# Mutating a minibinder against a DUF2383 domain-containing protein

The target is a DUF2383 domain-containing protein from Bacillota.

Target sequence: MKSQEAAVYREIQKNTDMAMKAIDTIAAKVYDDDLALQISRQSLEYAEIYNEASRQLIDGKAELYRSNALSDAMQKTEIHYHTMLNTSTGHLAEMMIRENNNGILELEKVLRHNENAGERPVSLAQQLIRLEEKNIKNLKQYL

Starting minibinder: LKQKVSKRQRRYLIRIARKAQKITRELTIEQGIVITNSEGTARNAAKAVLANGEHPEEVGLTTPEVVDLVMELLFADPDDLAN

Modelled complex:
């Protein structure tokens, strides 16, 4: 597998892994049943894309994305800090929207820096961008 | 949903759906298993949740009804989920 191809797939894994972990941390604070269902659906959609990126990296004998325990703990701590005094549905939705926008930016950057990655990893990254844009649109209903 | 449910039944279904989703995600990510059929995995997860201390008859639903309704909540078109 080419290095640029693998770099795109690992960014897809990182993006979806961070999104699913953020959902897990925020889900414990959600009391609105419809928001809870929506983020459960989103988590499964992220898992499908993570799984496809993992399959491609394994088949191409490339290294998988490895999360860092310190970074994971920092993400959880930041979410807990920002929800310590405010767990309103609108605030939780806003936090998730900001995370999705950051994810889109990082995907666009990896694509710009890896222009020779090939059609398959680019197509999957674009699919993830469209999913994150859809999720942002749906989350805005709770602001 | 294919069948109309009360608010109490919907809340119960969402709770089971969340548990099933969490098991499905954990199989995908934490165990390093490459899952090729997430709907099948989620259905089995819902069955496992219901086999373990749940009593759907207390909200007027059968176990098969809960499994089918949870699958609709997780995978059906969002426009089809309204009661």
């Amino acid at each position: 597998m080419k290095s640029q191809e693998a770099a795109v797939y690992r960014e897809i894994q990182k993006n979806t892994d961070m999104a699913m972990k953020a959902i897990d941390t925020i889900a414990a604070k959600v009391y609105d049943d419809d928001l809870a269902l929506q983020i459960s659906r989103q988590s499964l959609e992220y898992a499908e894309i993570y799984n496809e990126a993992s399959r491609q990296l394994i088949d191409g004998k490339a290294e998988l994305y490895r999360s860092n325990a310190l970074s994971d703990a920092m993400q959880k701590t930041e979410i807990h800090y920002h929800t310590m005094l405010n767990t309103s549905t609108g605030h939780l939705a806003e936090m998730m929207i900001r995370e999705n926008n950051n994810g889109i930016l990082e995907l666009e950057k990896v694509l710009r820096h890896n222009e020779n990655a090939g059609e398959r990893p680019v197509s999957l990254a674009q699919q993830l961008i469209r999913l994150e844009e859809k999720n942002i649109k749906n989350l805005k209903q709770y602001l | 949903l294919k069948q109309k449910v009360s608010k109490r039944q919907r809340r119960y279904l969402i709770r089971i759906a969340r548990k099933a989703q969490k098991i499905t995600r954990e199989l995908t990510i934490e165990q390093g298993i490459v899952i090729t059929n997430s709907e099948g995995t989620a259905r089995n997860a819902a069955k496992a949740v219901l086999a373990n201390g749940e009593h759907p008859e207390e909200v007027g639903l059968t176990t098969p009804e809960v499994v089918d309704l949870v699958m609709e909540l997780l995978f059906a078109d969002p426009d089809d989920l309204a009661n």

All structures and outcomes here are computed predictions, and none comes from a binding experiment.

## 1. F to L at position 75

Changing F to L at position 75, in the binder's third helix, gives a far poorer predicted binder. The phenylalanine rests against target L44, whereas leucine only grazes L44 and R41. Binder Q21 and T24 also lose contact with target L44, and binder S38 loses its hydrogen bond to target E48. Although some packing appears elsewhere, the smaller side chain seems unable to support this region. The starting design remains the parent, on which the next mutant is built.

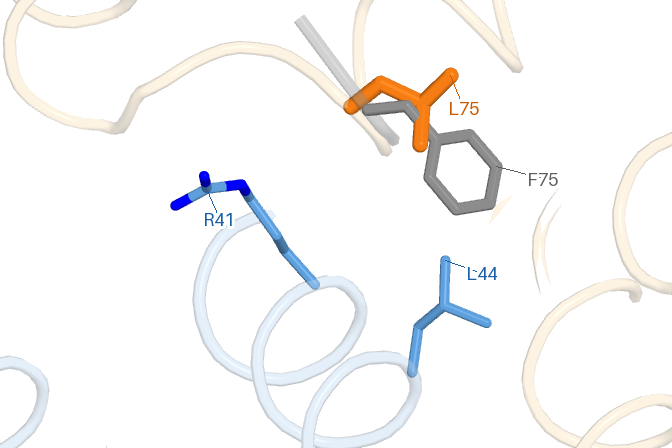
F to L at position 75 beside target R41 and L44, with the old side chain in gray, the new one in orange and target residues in blue. Dashes in these pictures mark polar contacts in a single prediction; the description keeps to bonds found in a majority of the models.

## 2. I to L at position 29

With I to L at position 29, in the first helix, the mutant ranks about level with the parent. Both isomers lie against target M20 and Y50, suggesting that this hydrophobic patch accepts either branching pattern. The parent keeps I29.

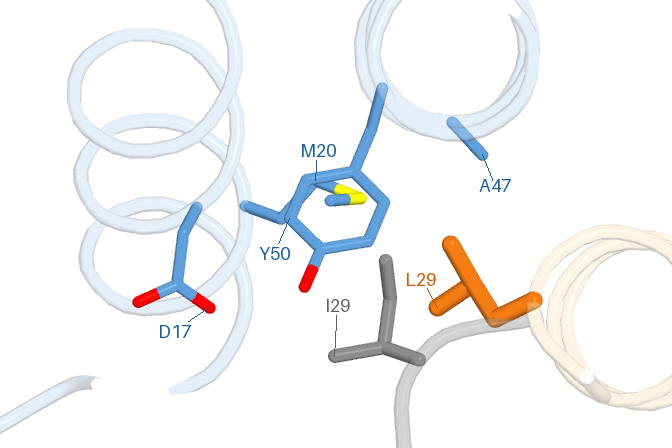
I to L at position 29, with target D17, M20, A47 and Y50.

## 3. L to M at position 74

The mutation L to M at position 74, in the third helix, is computed to be unfavorable. Leucine's packing against target L44 gives way to a backbone hydrogen bond with target R41, and the binder shifts. Binder Q21 trades its hydrogen bond to target S43 and its packing on L44 for contact with R41. The longer, more flexible methionine may seat the helix less well, and L74 stays.

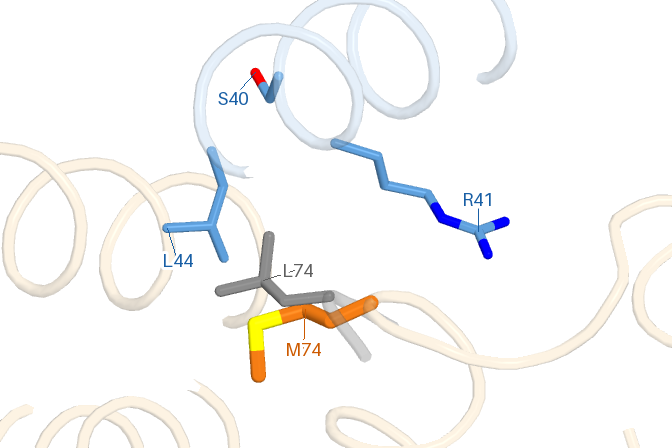
L to M at position 74, with target S40, R41 and L44.

## 4. L to W at position 73

The mutant carrying L to W at position 73 ranks far worse and is dropped. In the parent, this leucine touches target L37 while its backbone hydrogen-bonds to target R41. The mutant cannot be placed reliably on the target, so its contacts are unknown. The bulky indole may simply not fit.

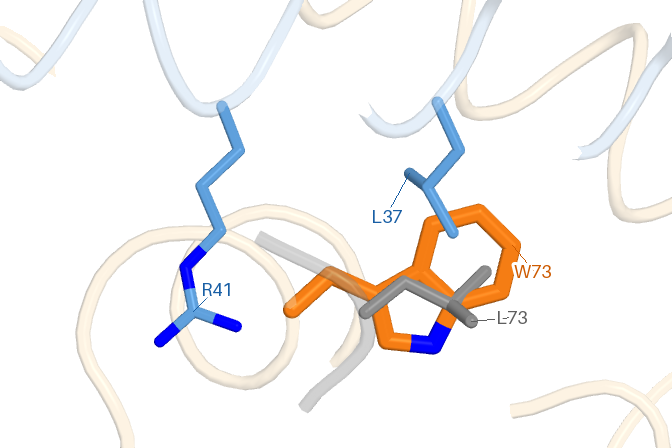
L to W at position 73, with target L37 and R41.

## 5. R to I at position 10

With R to I at position 10, in the first helix, the design is expected to be a much weaker binder. The arginine forms a salt bridge with target D34, which isoleucine cannot do. No dependable binding arrangement emerges for the mutant, so the missing charge is only a plausible cause. R10 is retained.

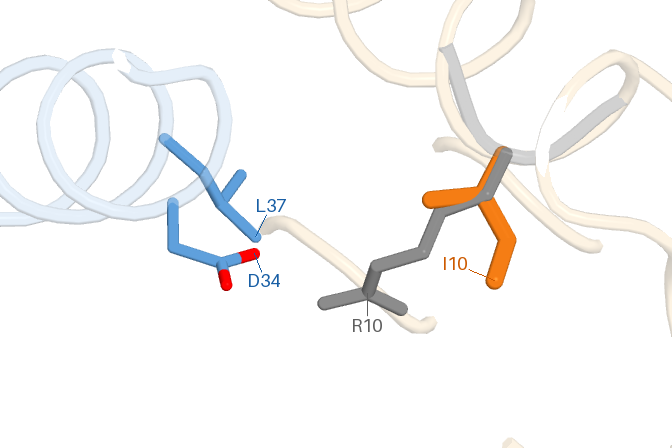
R to I at position 10, with the mutant laid onto the parent's pose beside target D34 and L37.

## 6. S to V at position 38

Changing S to V at position 38, in the second helix, yields a far better predicted binder. Serine touches target E48 and hydrogen-bonds to it. Valine gives up that bond but keeps the packing and also reaches target L44. Elsewhere, binder V34 gains contact with target S54, while binder T28 leaves target A47.

An exposed hydrogen bond competes with water and often contributes little, so covering nonpolar surface here is probably the better trade. This mutant becomes the parent.

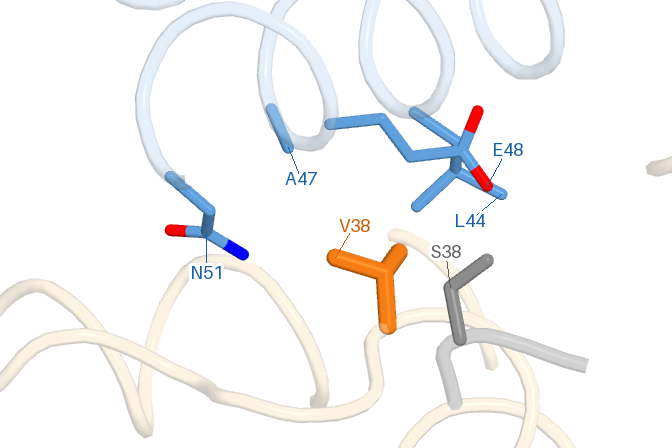
S to V at position 38, with target L44, A47, E48 and N51.

## 7. N to D at position 37

The loop mutant with N to D at position 37 underperforms the new parent in silico. Neither residue makes a lasting contact with the target, so the contacts do not explain the loss. The added negative charge might act at a distance or alter the loop. N37 stays.

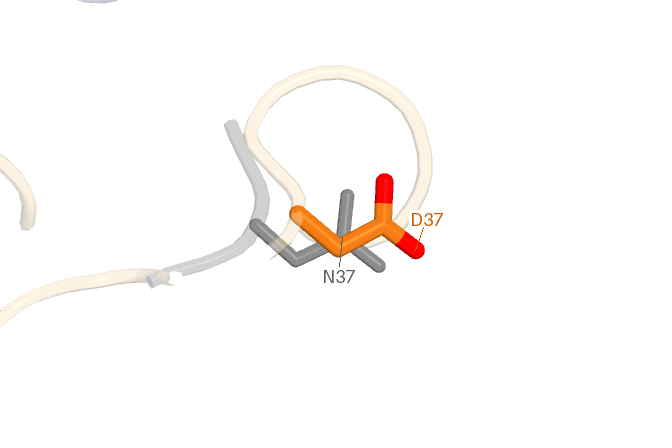
N to D at position 37, with no target residue near enough to be drawn.

## 8. R to V at position 18

The mutation R to V at position 18, in the first helix, is computed to be roughly neutral. Valine preserves the packing against target A36 but loses arginine's hydrogen bond to the backbone of target A27. Binder V38 also parts from target L44. A new salt bridge between binder K22 and target D24 may compensate. The parent is unchanged.

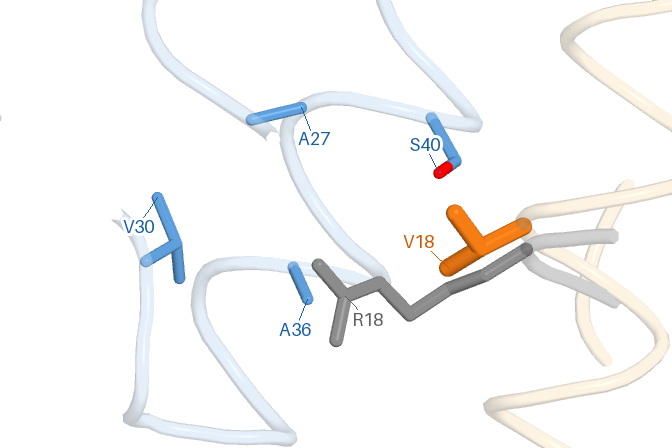
R to V at position 18, with target A27, V30, A36 and S40.

## 9. L to Q at position 74

A much weaker binder is expected from L to Q at position 74. The parent's leucine lies against target L44, while the mutant's placement is too uncertain to read contacts from. A polar amide probably suits this hydrophobic neighbor poorly. As methionine also ranks worse, leucine's shape may matter too, and it is kept.

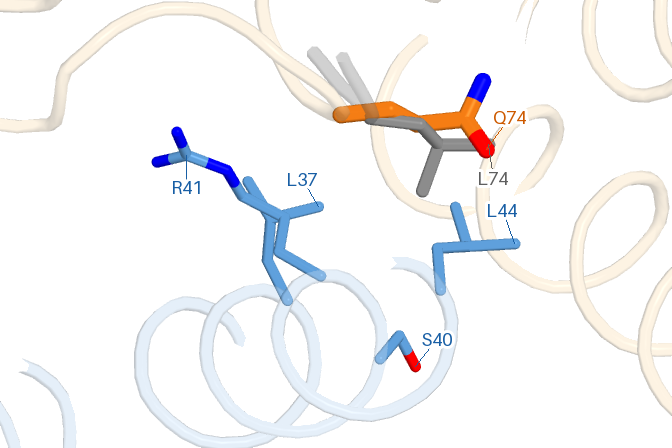
L to Q at position 74, with target L37, S40, R41 and L44.

## 10. V to I at position 34

Changing V to I at position 34 leaves the ranking essentially where it was. This loop valine touches target N51 and S54, whereas isoleucine only brushes N51. The salt bridge from binder R11 to target D33 also disappears. These contacts seem to count for little, and the mutation is not carried forward.

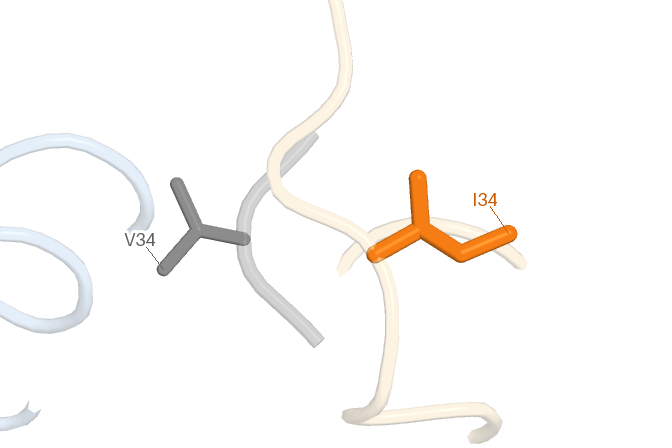
V to I at position 34, with the parent laid onto the mutant's pose and no target residue near enough to be drawn.

## 11. R to M at position 18

The mutant with R to M at position 18 ranks far worse than the parent. Methionine still touches target A36, but the hydrogen bond to target A27 is gone, as is the contact between binder V38 and target L44. Valine at position 18 has the same losses at no apparent cost, so they cannot alone explain this result. One possible factor is that binder K22 gains no salt bridge here. R18 remains.

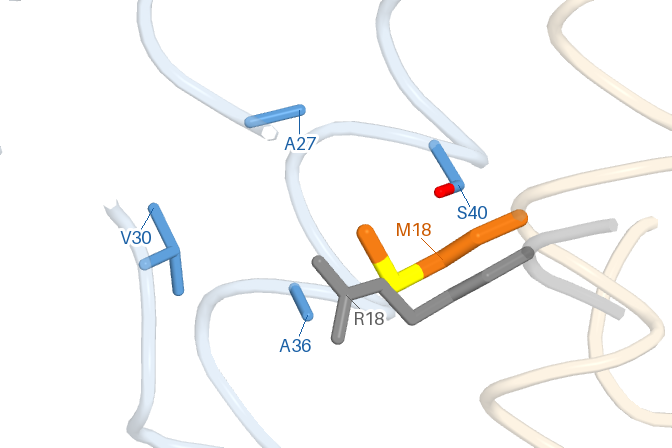
R to M at position 18, with target A27, V30, A36 and S40.

## 12. F to D at position 75

The mutation F to D at position 75 is computed to be strongly unfavorable. The ring's packing against target L44 vanishes, aspartate finds no stable partner, and binder V38 also loses touch with that leucine. Together with the first mutant, this suggests a need for a large nonpolar surface. The parent keeps F75.

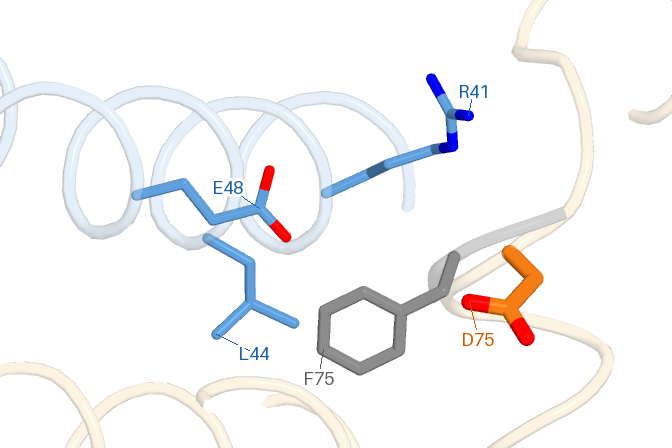
F to D at position 75, with target R41, L44 and E48.

## 13. L to Y at position 73

With L to Y at position 73, the design underperforms by a wide margin in silico. Tyrosine preserves both the packing on target L37 and the backbone hydrogen bond to target R41. Binder T28 gains target A47 and binder V38 loses target L44, changes that hardly account for so large a drop. Both aromatic replacements rank far worse, which hints at a size limit, and L73 stays.

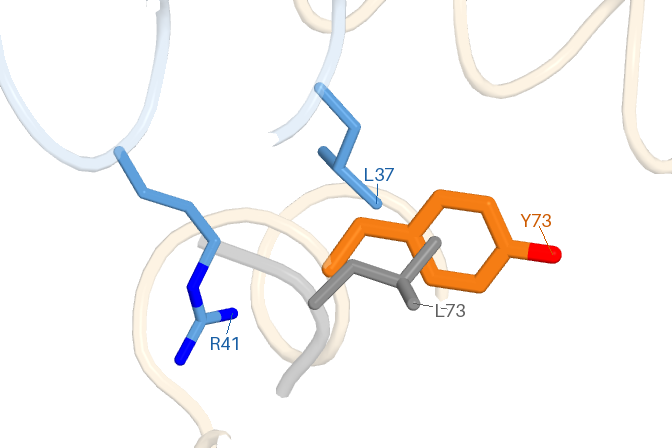
L to Y at position 73, with target L37 and R41.

## 14. I to K at position 14

Changing I to K at position 14, in the first helix, produces a far poorer predicted binder. Isoleucine nestles against target D33 and L37, while the mutant has no trustworthy modelled position. Despite the acidic residues nearby, this site probably needs nonpolar packing more than another positive charge. I14 is retained.

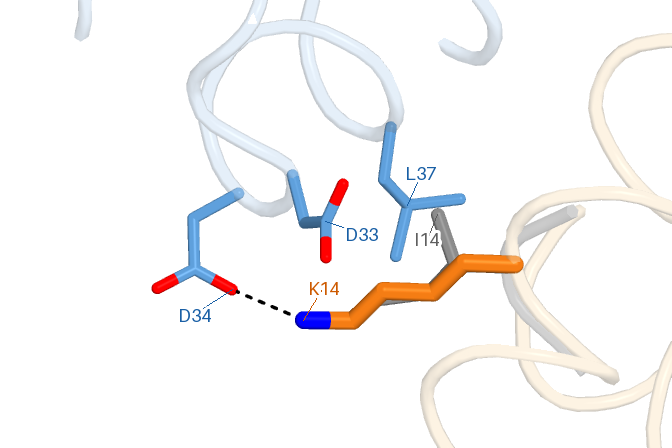
I to K at position 14, with target D33, D34 and L37.

## 15. T to V at position 24

The mutant with T to V at position 24, in the first helix, outperforms the parent in silico. Both residues touch target L44, but valine has a methyl in place of the hydroxyl, which likely suits a leucine neighbor better.

Other contacts adjust as well. Binder T28 gains target Y50, binder I29 gains target K21, binder R18 moves its packing from target A36 to A27, and binder V34 leaves target S54. This mutant, carrying both V24 and V38, becomes the parent.

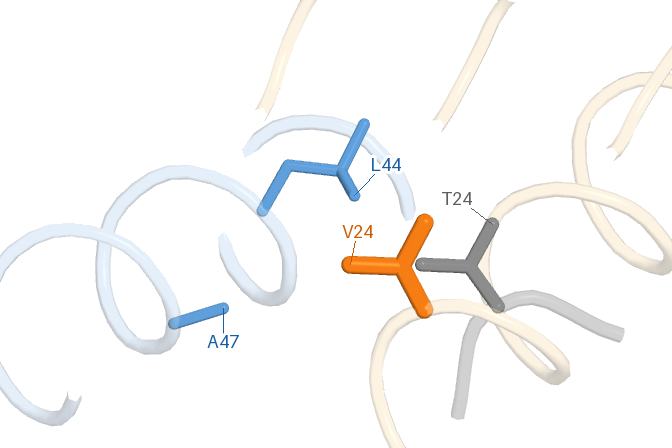
T to V at position 24, with target L44 and A47.

## 16. A to D at position 76

The mutation A to D at position 76, in a loop, makes little difference to the ranking. Either residue hydrogen-bonds to target R41 through its backbone. Aspartate forms no salt bridge with that arginine, which may be why its charge brings no gain. A76 is kept.

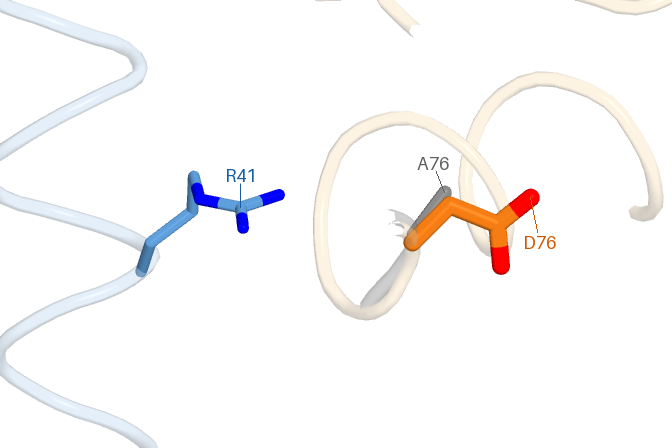
A to D at position 76, with target R41.

## 17. A to M at position 76

With A to M at position 76, the mutant is expected to be a weaker binder and is set aside. The backbone hydrogen bond to target R41 persists, so the contacts offer no explanation. A long nonpolar side chain with nothing on the target to cover may be a liability.

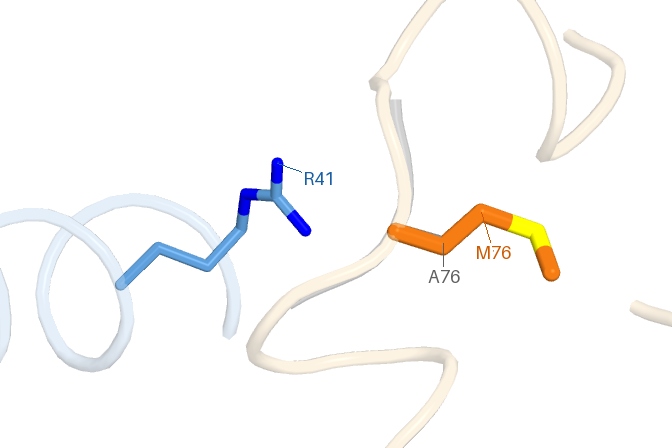
A to M at position 76, with target R41.

## The best design and what the target wants

The best design combines S to V at position 38 with T to V at position 24. It ranks far better than the start, and its interface is predicted with confidence.

Final sequence: LKQKVSKRQRRYLIRIARKAQKIVRELTIEQGIVITNVEGTARNAAKAVLANGEHPEEVGLTTPEVVDLVMELLFADPDDLAN

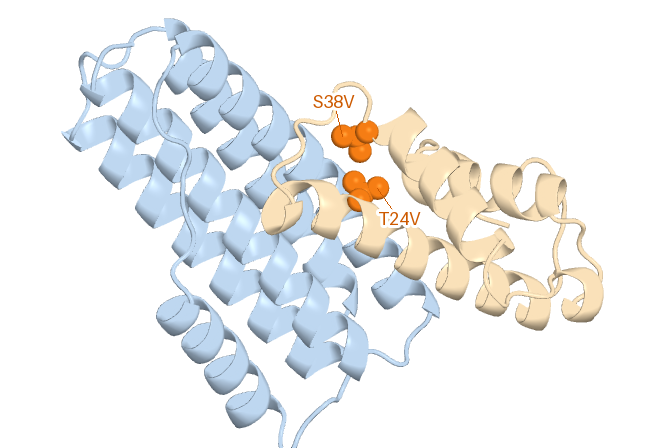
The final complex, with the target in pale blue, the binder in pale orange and the side chains that differ from the start as orange spheres.

The predictions favor well-fitted nonpolar side chains around target L37, L44 and the stem of E48. On the binder, that means isoleucine at 14, leucines at 73 and 74, phenylalanine at 75, and valines in place of small hydroxyl residues at 24 and 38. Position 29 accepts isoleucine or leucine against target M20 and Y50.

Among polar contacts, the predictions favor keeping binder R10 opposite target D34. The best model also pairs binder R25 with target D24 and binder Q21 with target S40 and S43, though neither position is varied here. Position 18 accepts arginine or valine, and position 76, which contacts the target through its backbone, accepts alanine or aspartate.

The predictions disfavor polar or charged replacements at binder positions 14, 74 and 75, a smaller side chain at 75, large aromatics at 73, and aspartate at 37. Hydrophobicity alone is not enough: methionine ranks worse at 18, 74 and 76, and the computed gains come from compact nonpolar side chains at positions already touching the target.